Reading a minibinder interface on a Bacteroidota nucleotidyltransferase

The site on this Bacteroidota nucleotidyltransferase posed a problem of mixed chemistry. Aromatic rings on its helices lay alongside acidic strand residues and a largely polar loop, so a binder had to cover greasy surface while accommodating charges and hydrogen-bonding groups. The structures and outcomes described here are a structural model's predictions, and none has been verified by experiment.

The target sequence: MQEILENKKEVLKVICKTLKVQRLYAFGSVVTEKFGEDSDIDFLFSFADNLTVEEYTNNYFSLQYRLREVFNREIDLITERTLSNPYFIDSINETKELIYEA

The starting design, a helical minibinder of 93 residues: DKFIKKLKKLYKIVSELEEVVKDKEILKLIDKLIEILEIKIEMGEKGEINESFKRLIKYFSELLSDLKKEIKKKSGDPRVFELLYKIIDAYNQ

Each variant carried one substitution in the binder and was compared with the parent sequence, meaning the best design up to that point.

L56H, in the binder's third helix, was strongly disfavored by the calculation. The leucine had rested against the target's T57 and F61, and with histidine the model found no reliable placement for the binder. A polar ring was probably a poor replacement for an aliphatic side chain beside that phenylalanine.

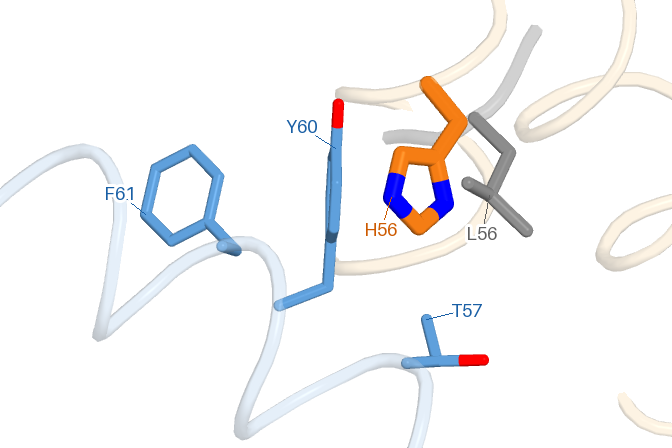
L56H beside target T57, Y60 and F61, with the old side chain in gray, the new one in orange and target residues in blue. The close-ups each come from a single predicted structure, whose polar contacts are dashed; only those that persist from model to model count as bonds in the text.

S52G, in the same helix, left computed binding about where it was. Serine had touched the target's T57 and hydrogen-bonded to N58, whereas glycine only grazed T57. A few contacts elsewhere also disappeared, yet none of these losses appeared to matter much. Serine was kept.

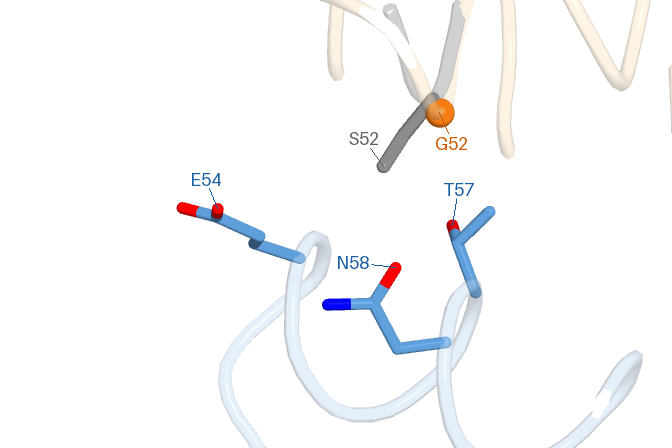
S52G with target E54, T57 and N58.

With L27H, in the second helix, computed binding fell sharply. Leucine had nestled among the target's N85, Y87 and F88, and the variant could not be positioned with confidence. This largely aromatic patch seemed to need a nonpolar partner.

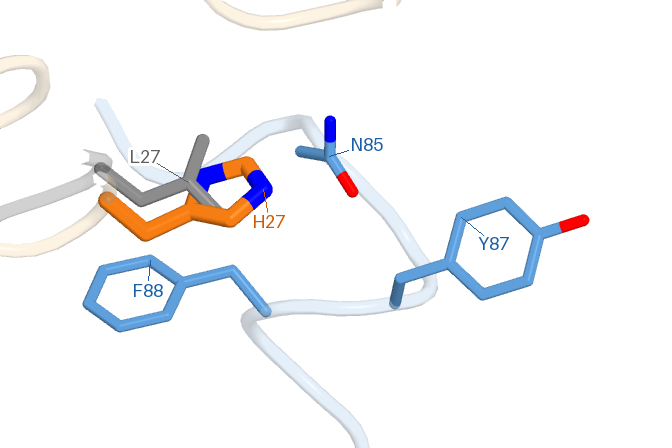
L27H with target N85, Y87 and F88.

E42L was predicted to bind worse. The binder's glutamate had lain against the target's V53, which leucine scarcely reached. A hydrophobic residue facing a valine sounds attractive, but here the branched side chain apparently fitted less well.

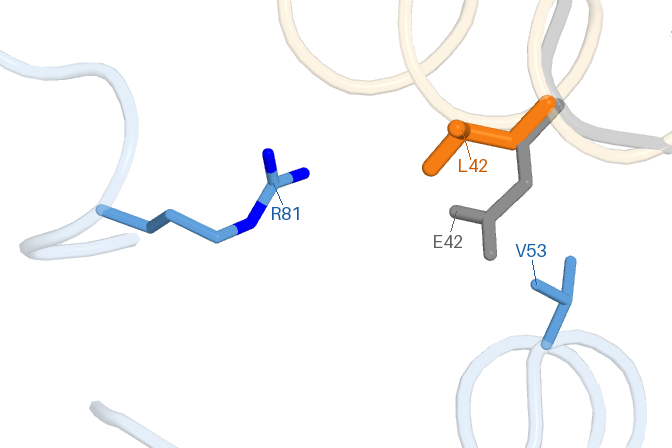
E42L with target V53 and R81.

K32V was predicted to destabilize the complex severely. Lysine had lain along the target's D76 and I78 and formed a salt bridge with D76, while the valine variant gave no dependable binding arrangement. Valine lacks both the reach and the charge, and it suits helices less well, so any of these could have contributed.

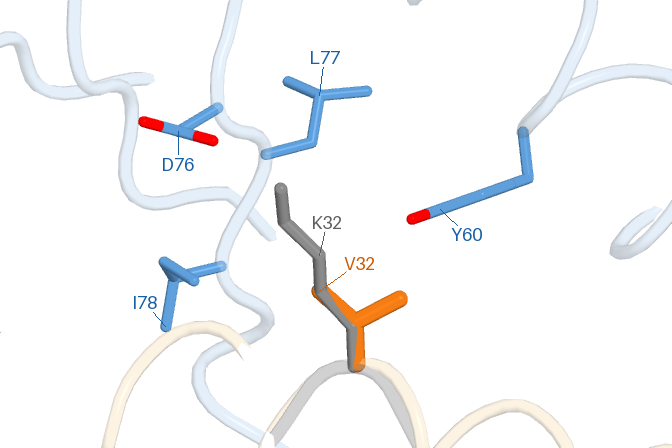
K32V overlaid on the parent's pose, with target Y60, D76, L77 and I78.

The calculation disfavored S52T. Threonine pressed against the target's E54 and T57 but lost serine's hydrogen bond to N58, and binder Y59 lost its bond to target Q64. Since glycine had given up the N58 bond harmlessly, the likelier cause was the added branch, crowding the site or straining the helix.

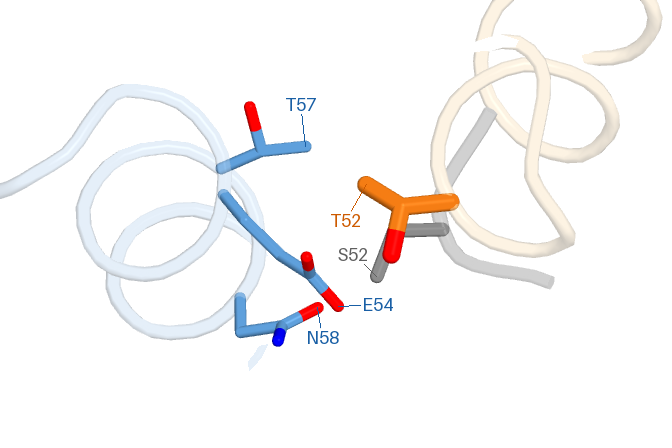
S52T with target E54, T57 and N58.

D31N raised computed binding and entered the parent sequence. Aspartate had simply leaned on the target's F88. Asparagine instead lay against I78 and hydrogen-bonded to T82 and the backbone of T79, although binder K24 and L27 lost touch with target Y87. An amide can donate hydrogen bonds as well as accept them, and it probably costs less to bury than a carboxylate.

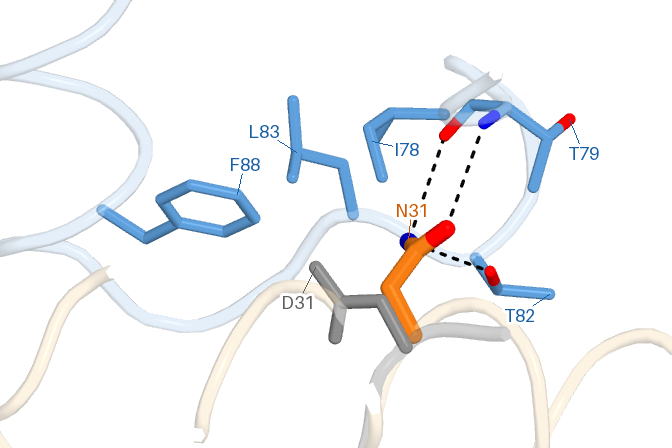
D31N with target I78, T79, T82, L83 and F88.

M43F was predicted to stabilize the complex and was also carried forward. Near the end of the binder's second helix, methionine had reached only the target's V53. Phenylalanine spread across V53, E54 and T57, suggesting that a broad, rigid ring covered this helical surface more effectively.

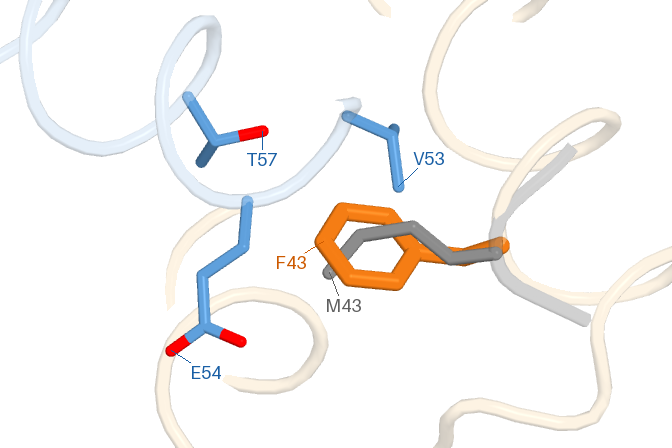
M43F with target V53, E54 and T57.

K46Q made little difference to the calculation and was not retained. Both lysine and glutamine merely brushed the target's V53, as expected of a rim position. A new contact between binder E38 and target T82 brought no evident benefit.

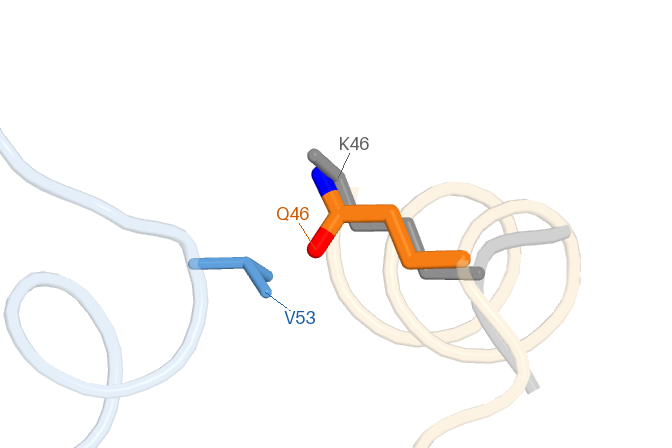
K46Q with target V53.

L27T was predicted to bind much worse. In this parent, leucine touched the target's N85 and F88, and threonine kept only F88. Elsewhere, binder K24 stopped packing against target S91, and binder F43 against target T57. As with histidine, polarity at position 27 seemed costly, and threonine also offered less bulk.

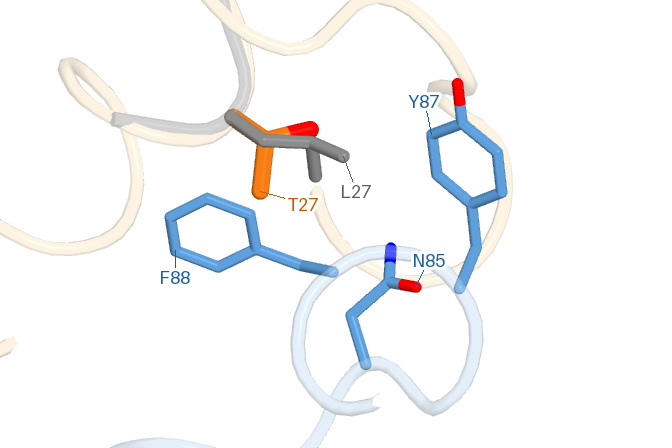
L27T with target N85, Y87 and F88.

For E38D, computed binding held roughly steady, and glutamate stayed. Either acid formed a salt bridge with the target's R81, perhaps because the flexible arginine could accommodate a shorter partner.

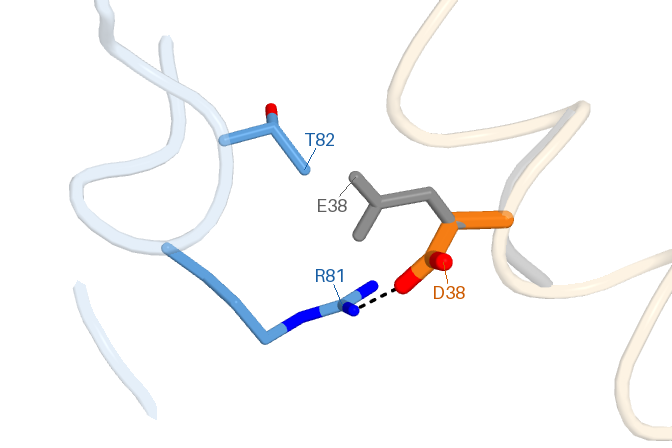
E38D with target R81 and T82.

E35L was favored by the calculation and joined the parent sequence. In the middle of the binder's second helix, glutamate had packed against the target's Y56 and T79, hydrogen-bonded to Y56 and formed a salt bridge with R81. Leucine gave up those polar interactions but settled among Y56, Y60, T79, R81 and T82, while binder N31 gained a backbone hydrogen bond to T82. Filling this tyrosine-lined hollow apparently outweighed the polar bonds, which had to repay the cost of stripping water from a charge.

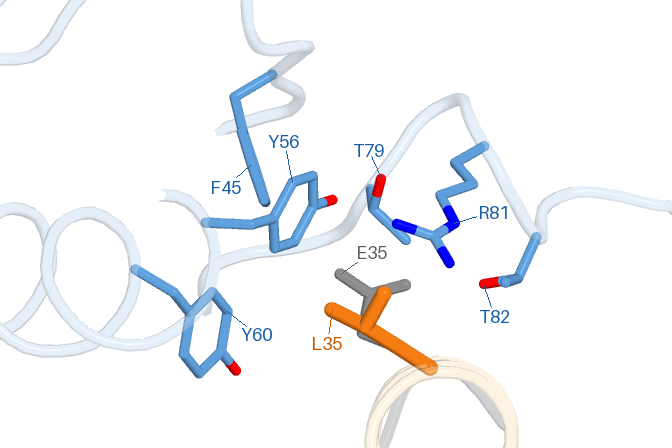
E35L with target F45, Y56, Y60, T79, R81 and T82.

K22N, in the loop after the binder's first helix, had little effect on predicted binding. Lysine's packing against the target's Y87 gave way to a backbone hydrogen bond with that residue, and binder L27 regained contact with it. The exchange looked about even, and lysine remained.

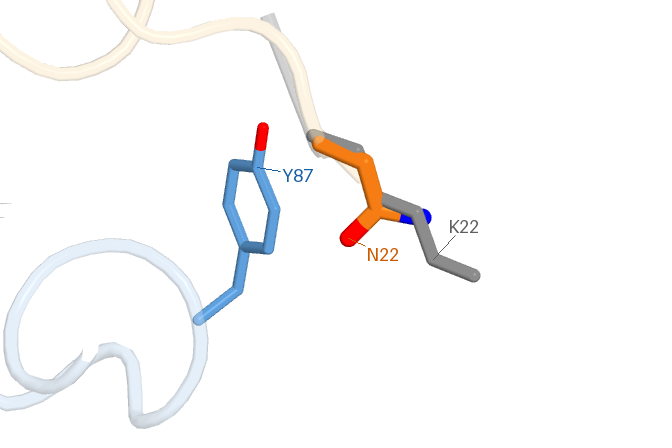
K22N with target Y87.

E18F, in the first helix, was neither favored nor disfavored by the calculation. Phenylalanine preserved the packing and backbone hydrogen bond with the target's N85 and reached F88, but lost glutamate's bond to S84. Binder L27 picked up target Y87, while binder K24 stopped packing on target S91. Gains and losses plausibly canceled, and the substitution was not adopted.

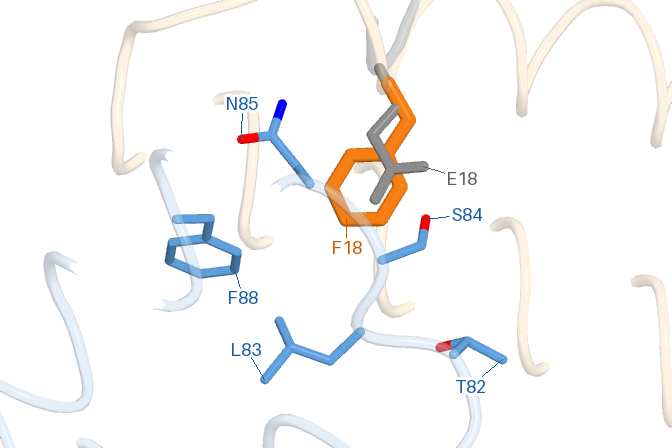
E18F with target T82, L83, S84, N85 and F88.

With L35F, computed binding went down. The ring still met the target's Y56, Y60 and T79 but lost leucine's contacts with R81 and T82, and binder F43 parted from target T57. The hollow seemed to select for shape as well as hydrophobicity, with the larger ring possibly displacing the helix.

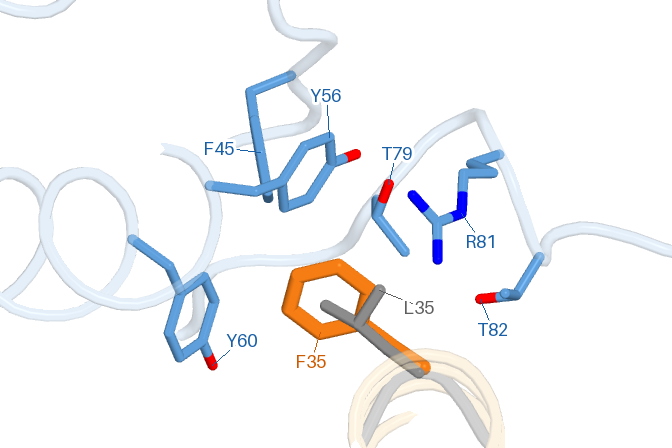
L35F with target F45, Y56, Y60, T79, R81 and T82.

L56E was predicted to destabilize the complex markedly. Glutamate still touched the target's T57 and F61 and even hydrogen-bonded to T57, though binder N50 lost its bond to target E54. The contacts alone did not explain so large a drop. Together with L56H, it suggested a heavy penalty for burying polar groups against F61.

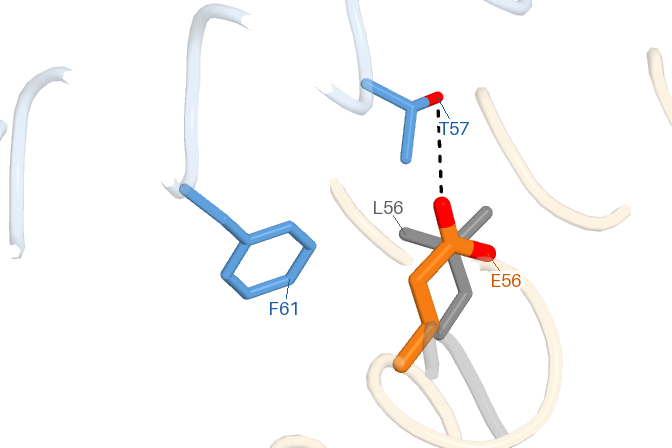
L56E with target T57 and F61.

L27I was predicted to bind about as well as its parent and was not kept. Isoleucine held the target's F88 but lost N85. Binder K28 gained packing against target D42, while binder N31 lost its I78 contact and its backbone-mediated hydrogen bonds. Threonine had also touched only F88, so the difference between them probably lay in isoleucine's nonpolar bulk.

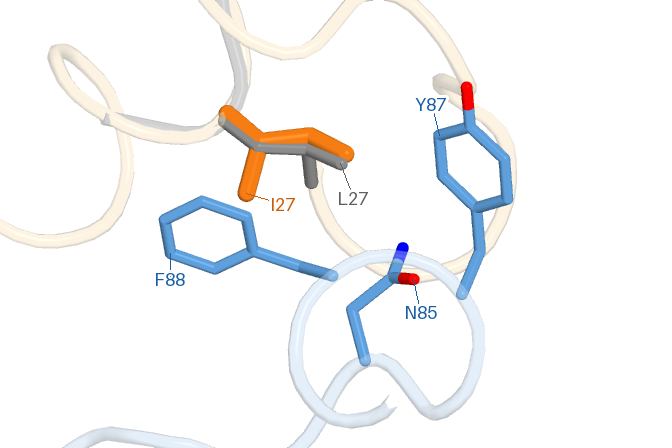
L27I with target N85, Y87 and F88.

The best design combined D31N, M43F and E35L, and it was predicted to bind far better than the starting design, with a confidently modelled interface.

Its sequence: DKFIKKLKKLYKIVSELEEVVKDKEILKLINKLILILEIKIEFGEKGEINESFKRLIKYFSELLSDLKKEIKKKSGDPRVFELLYKIIDAYNQ

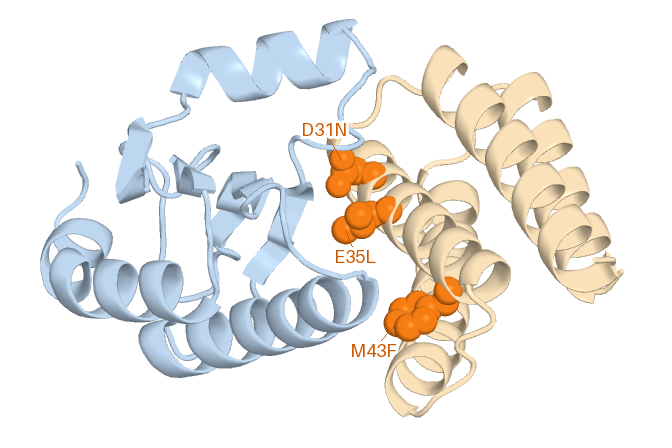
The final complex, with the target in pale blue, the binder in pale orange and side chains that differ from the start as orange spheres.

The predictions favored a binder whose second helix ran along the site, supported by the third, with well-fitted nonpolar side chains at its main anchors. These were leucine or isoleucine at binder position 27 against target F88, leucine at 35 beside target Y56 and Y60, phenylalanine at 43 over target V53, E54 and T57, and leucine at 56 against target T57 and F61.

Among the binder's polar positions, the calculation preferred a neutral amide at 31, facing target T79 and T82, and lysine at 32, paired with target D76. Either acid served at 38 opposite target R81, though no uncharged residue was tested there. Position 52 suited a small side chain, while 18, 22 and 46 tolerated the substitutions tried.

Above all, the predictions argued against polar residues at binder positions 27 and 56 and against replacing the lysine at 32 with valine. Smaller penalties came with phenylalanine at 35, leucine at 42 and threonine at 52, so added bulk or hydrophobicity was favored only where it appeared to match the target's shape.